# Mutations in a minibinder against Sphingomonas homogentisate 1,2-dioxygenase

Target sequence: MPAIILIPLLFLAASPQAMPAMDHVPVACPAKAVPLPAGLEGWIRKRPSRAGATVKAATTLPLGTSVTATLLPTLALTYAVRPGKPGTPANSGGMFVFNVPDYGRYRVALGASAWIDVLSGKSPATSVAHSHGPDCTGIRKMVDFDLKPGRYLLQLAGNTAPTLSLMIVRVPSD

Starting minibinder, 76 residues: SRAERRIELLIELNFFQKTLRIAEKEYRKTSRAFAKAKAAGKKEKADKLQEKLDKLKEMMKDLRKQIAKTKAKLAA

Backbone model:
Amino acid sequence: MPAIILIPLLFLAASPQAMPAMDHVPVACPAKAVPLPAGLEGWIRKRPSRAGATVKAATTLPLGTSVTATLLPTLALTYAVRPGKPGTPANSGGMFVFNVPDYGRYRVALGASAWIDVLSGKSPATSVAHSHGPDCTGIRKMVDFDLKPGRYLLQLAGNTAPTLSLMIVRVPSD
Amino acid sequence: SRAERRIELLIELNFFQKTLRIAEKEYRKTSRAFAKAKAAGKKEKADKLQEKLDKLKEMMKDLRKQIAKTKAKLAA
């Protein structure tokens, strides 16, 4: 008589998990353009621009000009003030200057979550709003500042790619 | 597009290669400063410079890996 060997089946319940994928269909980005935030309608029309390694070499960025910024290795940079999140020596960053003609709210829009400072001389401006960009726009960070007329330094730090999409605009008044 | 992706990889490669050249230059400069500090018996300075050399060596190793990876993607 052959002996029957019963092997007990051990059922391992999967860890409690998020809802099944069928309840959550991933949303692909549409082929047509998605709405851009007010003032950032030009975001898609990018021009190349090189960031500066020093305050003196900082490139002027005209307001309303959307750029693909070519950044520099952190090792090559001399910031006006130490950035709040300087990143690693192999990260990228750089400096631009921009001119504020009128008292108003100004928005710095980025294609990644790099650190920014906006400086009048060595005095940092305090941001008044911070948000992520809308899905499918390529905008990943927006920071608003209330600025008086003058010349300002934008410091970029801790970026992981050699380039960064960047635009500075005056936020339209309501 | 495939052409846009290839351009992005070339920009990335150039950035890593430039960063490696800067790191190698800093390593040679720091090595000379270390040798000078050690010969002068400046232990605290020599220890700080050795720490910087170790960090630069680690960074250069990582950069060489990233350069090889990017070159492989371009060759595919």

The site on the target was largely nonpolar, comprising loop residues L72, P73, P89, A90 and P162, helical L75 and strand residue S92. The binder met it with I11, F15, T19 and I22 from helix 1 and M59 from helix 2. All structures and binding effects described here were predicted by a model, and experiments might show something different.

## Variant 1: F15Y

Binder F15 lay against target L72, P73, S92 and P162, and tyrosine added a hydroxyl to its ring. Predicted binding was greatly reduced. The variant could not be placed reliably, perhaps because the site accommodated a polar ring tip poorly.

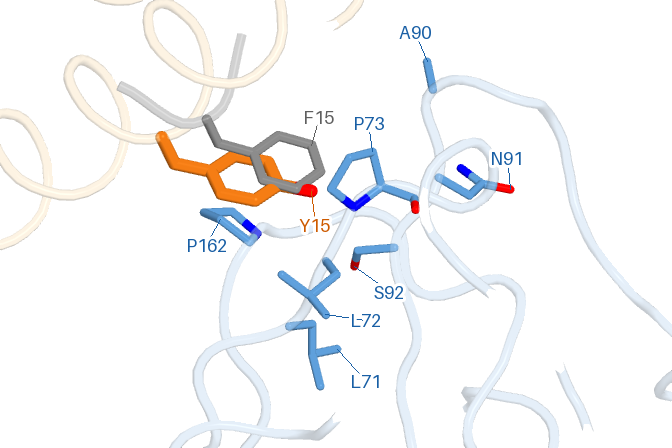
F15Y near target L72, P73, S92 and P162, with the old side chain gray, the new one orange and target residues blue. Here and below, any dashes link polar atoms that lie close in one sampled model; some don't hold up in repeat predictions, and the text doesn't count them.

## Variant 2: K55E

This mutation reversed the charge of K55, a helix 2 residue with no lasting target contact. Predicted affinity was about the same. Glutamate also stayed clear of the target, and the starting sequence remained the working design.

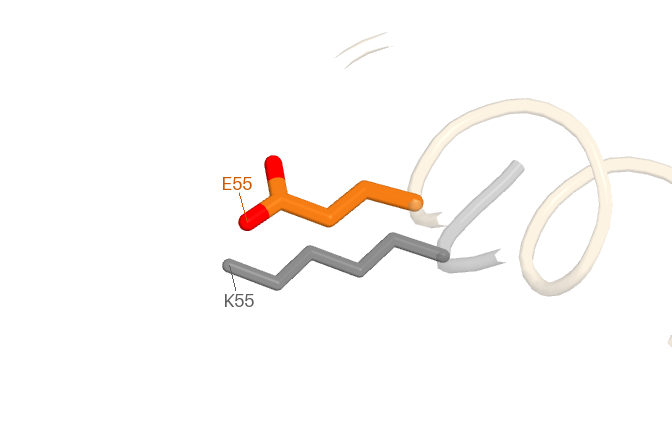
K55E, with no target residue near enough to draw.

## Variant 3: F15Q

A flexible, polar glutamine replaced the ring that touched target L72, P73, S92 and P162. The variant was expected to be a much weaker binder. No dependable binding geometry emerged, probably because an amide could not replace the ring's broad nonpolar face.

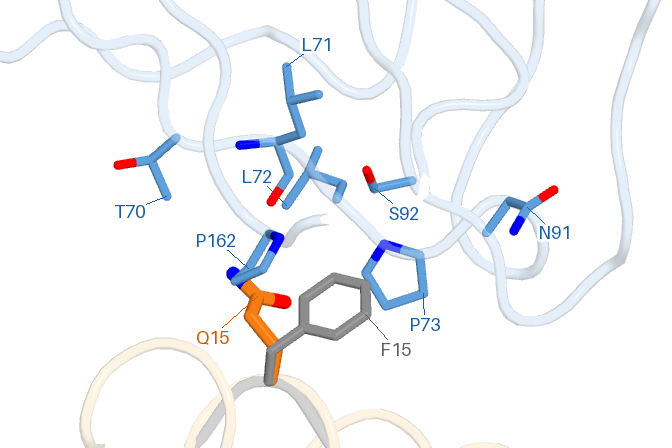
F15Q overlaid on the earlier design's pose, near target L72, P73, S92 and P162.

## Variant 4: I22L

I22, which touched target L75 from helix 1, became its isomer leucine. Predicted binding improved, making this the working design. L22 reached target P73 and A76 as well as L75, while binder K18 gained contact with P73 and binder M59 lost L75. Branching farther from the backbone apparently suited this patch.

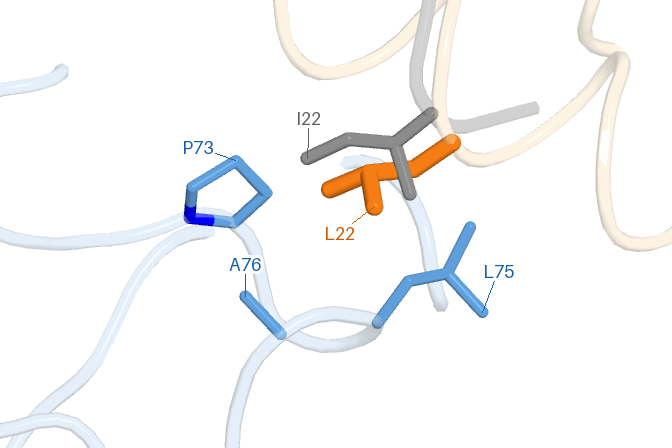
I22L beside target P73, L75 and A76.

## Variant 5: E12I/L22S

Isoleucine replaced E12, which grazed target P162 from helix 1, and serine replaced L22, which covered target P73, L75 and A76. Predicted affinity was far lower, and the binder's placement became uncertain. Losing leucine's nonpolar bulk was a plausible cause, though this variant could not separate the two mutations.

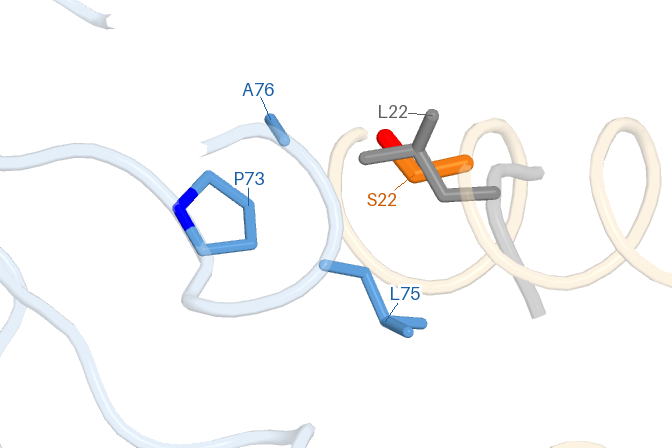
L22S beside target P73, L75 and A76.

## Variant 6: E12G/F15H

E12, at the edge of target P162, became glycine, while F15, against target L72, P73, S92 and P162, became histidine. This pair was predicted to bind much worse and gave no trustworthy complex. A smaller, more polar ring, a helix loosened by glycine, or both could have been responsible.

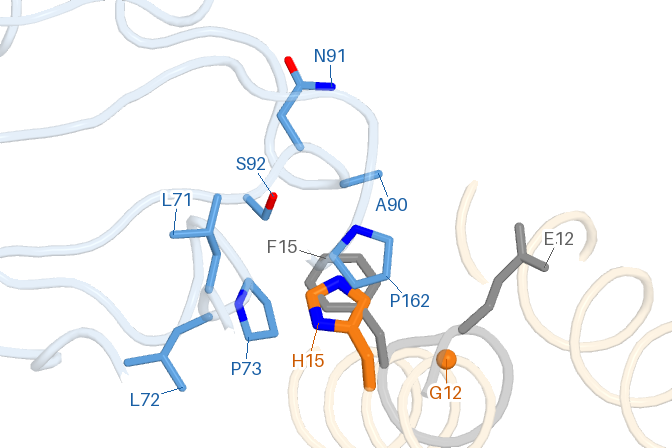
E12G/F15H near target L72, P73, S92 and P162.

## Variant 7: K18L/T19S

K18 and T19, neighbors on helix 1, both touched target P73 and were changed to leucine and serine. Predicted affinity was much higher, and both mutations joined I22L in the working design. Each new residue still met P73, while binder I11 lost target P162. Leucine may have offered the proline a better nonpolar partner, or serine may have eased crowding, but neither was tested alone.

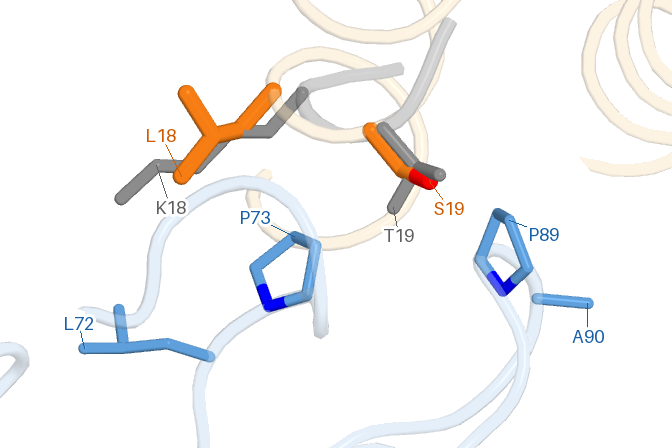
K18L/T19S with target L72, P73, P89 and A90.

## Variant 8: F15Y

Tyrosine was tried in the updated working design, where F15 still touched target L72, P73, S92 and P162. The variant was expected to be a weaker binder. Y15 kept those contacts, added target L71 and hydrogen-bonded to the backbone of target N91. That bond may not have repaid the cost of stripping water from the hydroxyl.

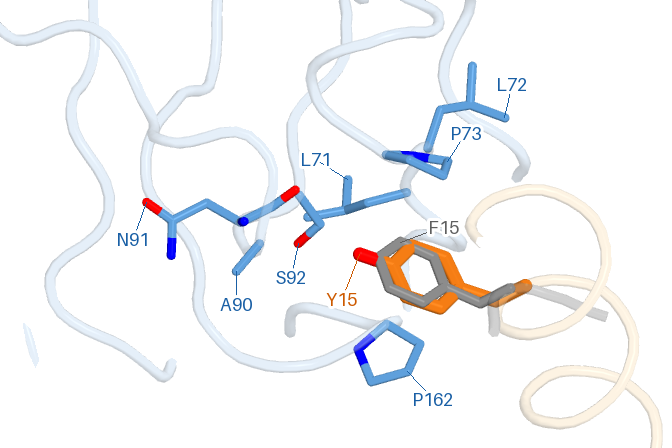
F15Y among target L71, L72, P73, N91, S92 and P162.

## Variant 9: E26V

Valine replaced E26, a helix 1 residue that only brushed target L75. Predicted binding was reduced. V26 made no stable contact and binder S19 lost target P73, although binder I11, F15 and L63 gained target P162, N91 and A90, respectively. Valine's shorter reach and lower helix preference may have altered how the binder sat.

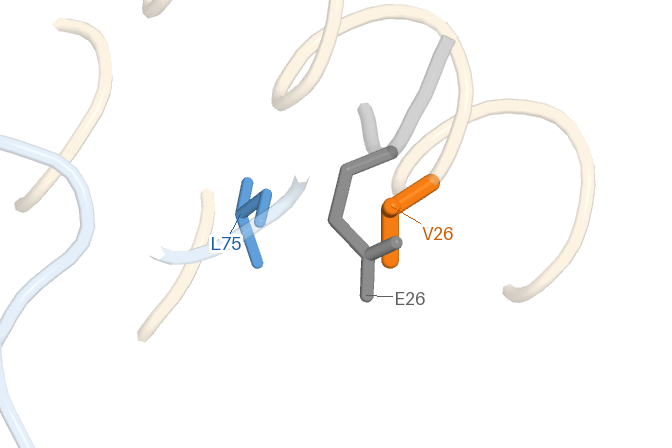
E26V near target L75.

## Variant 10: A23G

A23 on helix 1 lightly touched target L75, and glycine removed its methyl group. Predicted binding was essentially unchanged. G23 still skimmed L75 and binder E26 settled against it, suggesting that the methyl contributed little. The working design kept alanine.

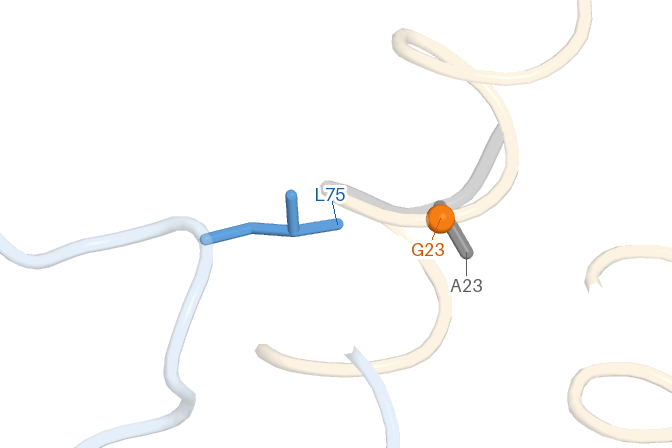
A23G near target L75.

## Variant 11: F15M

Methionine put a flexible nonpolar chain where F15 had met target L72, P73, S92 and P162. Predicted affinity fell sharply. M15 retained only P162, and the binder shifted: its I11 met target P162, its F16 met target A90, and its S19 traded target P73 for a hydrogen bond to the P89 backbone. Nonpolar character without the ring's shape seemed insufficient.

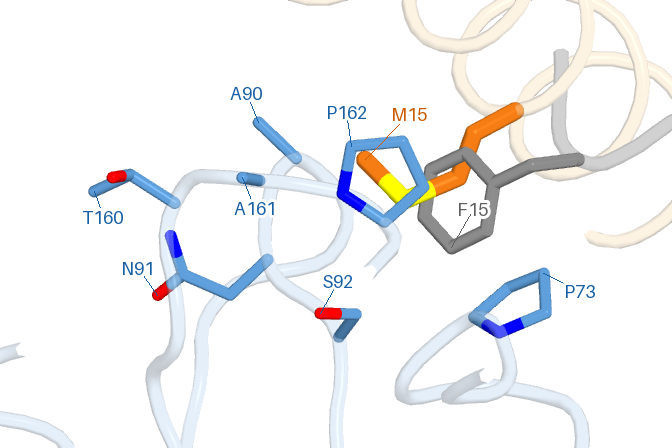
F15M near target P73, A90, S92 and P162.

## Variant 12: K43Q

K43 on helix 2 had no persistent target contact and became neutral glutamine. The variant was predicted to bind about as well as the working design. Q43 likewise stayed off the interface and was not retained.

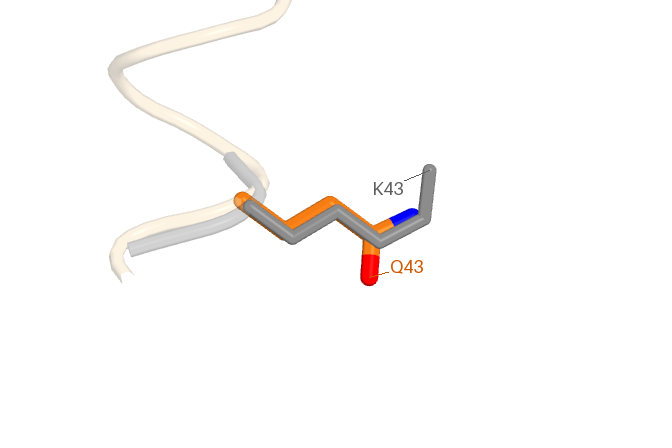
K43Q, with no target residue within drawing range.

## Variant 13: F34Y/E44K

These mutations added a hydroxyl to F34 on helix 1 and reversed the charge of E44 on helix 2, neither of which steadily engaged the target. Predicted affinity stayed roughly level, probably because the replacements did not engage it either. Neither was carried forward.

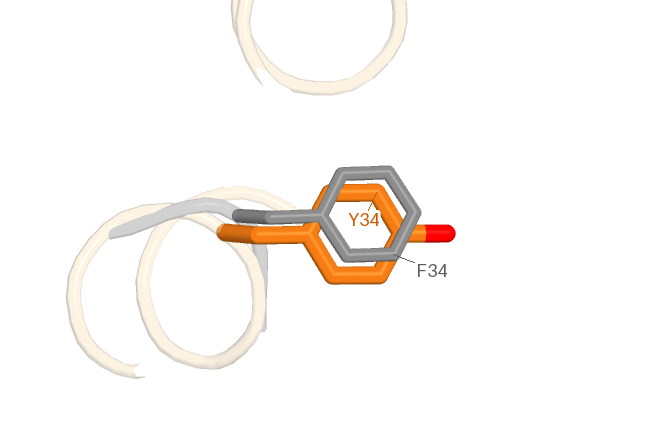
F34Y, with no target residue close enough to show.

## Variant 14: F15Y/A23P

Tyrosine replaced F15, against target L72, P73, S92 and P162, and proline replaced A23, at the fringe of target L75. A far weaker binder was expected, with no reliable placement. Tyrosine alone had already lowered predicted affinity, and proline, which lacks a backbone amide hydrogen, may also have distorted helix 1.

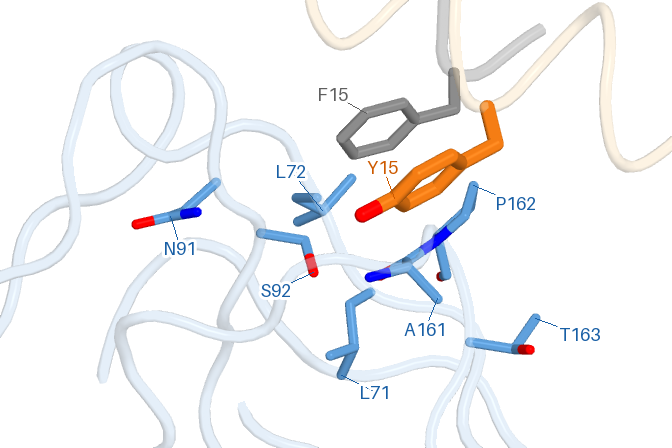
F15Y overlaid on the earlier design's pose, near target L72, N91, S92 and P162.

## Variant 15: M59L

M59 on helix 2 rested on target P89 and A90 and was changed to leucine. The variant was predicted to bind better and became the working design. L59 kept both contacts, while binder F15 gained target L71 and binder E26 gained target L75. The less flexible leucine may have seated the helices more snugly.

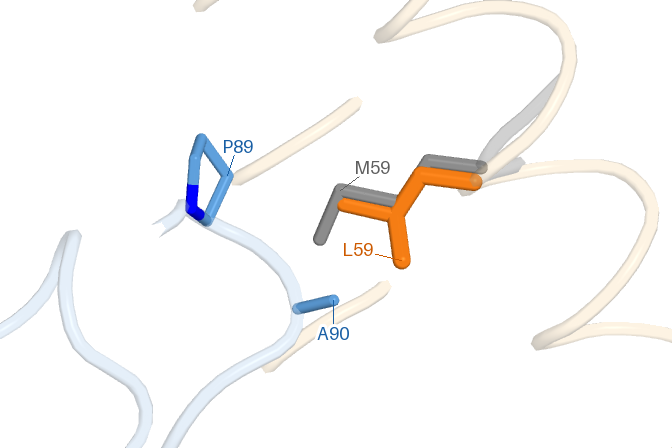
M59L beside target P89 and A90.

## Variant 16: E12I

E12, still in marginal contact with target P162, became isoleucine, this time alone. Predicted binding hardly changed, and glutamate stayed. I12 also only grazed P162, and its tolerance here pointed to L22S as the likely cause of the loss in variant 5.

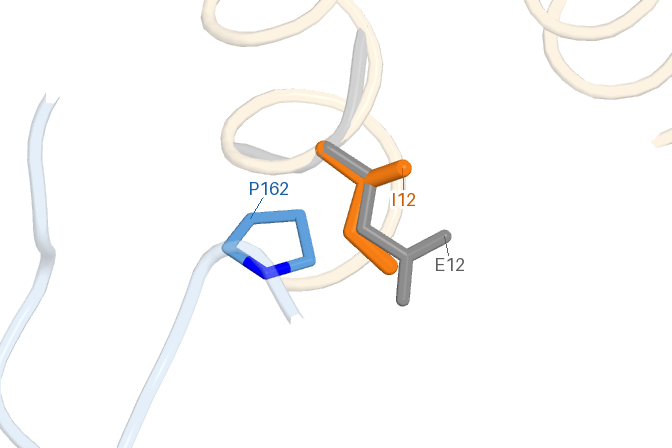
E12I near target P162.

## Variant 17: A23L

A bulkier leucine replaced A23, which just reached target L75. Predicted affinity was lower, so alanine remained. L23 made fuller contact with L75, so the contacts alone did not explain the loss.

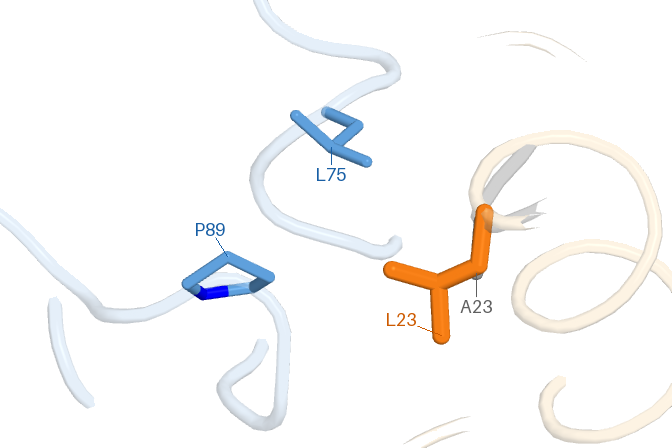
A23L near target L75 and P89.

## Final design: K18L/T19S/I22L/M59L

The best design overall was variant 15: SRAERRIELLIELNFFQLSLRLAEKEYRKTSRAFAKAKAAGKKEKADKLQEKLDKLKELMKDLRKQIAKTKAKLAA

It was expected to be a much stronger binder than the starting design, and its interface was modelled with confidence.

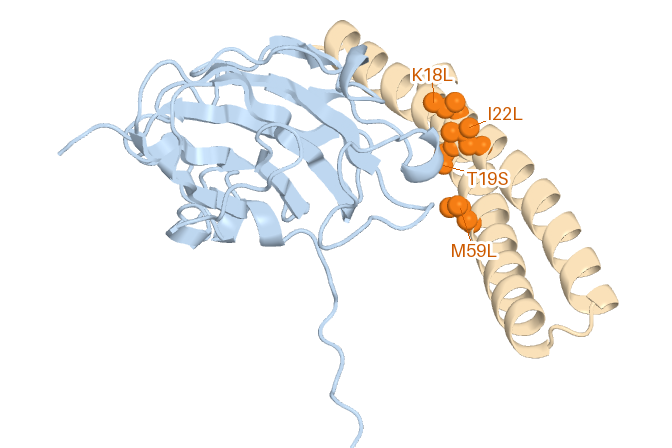
The final complex, with the target pale blue, the binder pale orange and side chains changed from the start as orange spheres.

## What the predictions favored

The predictions favored phenylalanine at binder position 15, against target L71, L72, P73, S92 and P162. Leucine was preferred over isoleucine at 22, spanning target P73, L75 and A76, and over methionine at 59, on target P89 and A90. Leucine at 18 and serine at 19 were favored as a pair against target P73. Beside target L75, glutamate suited position 26 better than valine, and position 23 accepted small residues. Isoleucine at 12 and the mutations at 34, 43, 44 and 55 made little difference.

The predictions argued against replacing F15, even with tyrosine or methionine, and against leucine at 23. Serine at 22 and proline at 23 also looked worth avoiding, though each was tried only in a pair. Extra contacts or a new hydrogen bond did not guarantee higher predicted affinity, which seemed to depend more on closely fitting nonpolar side chains.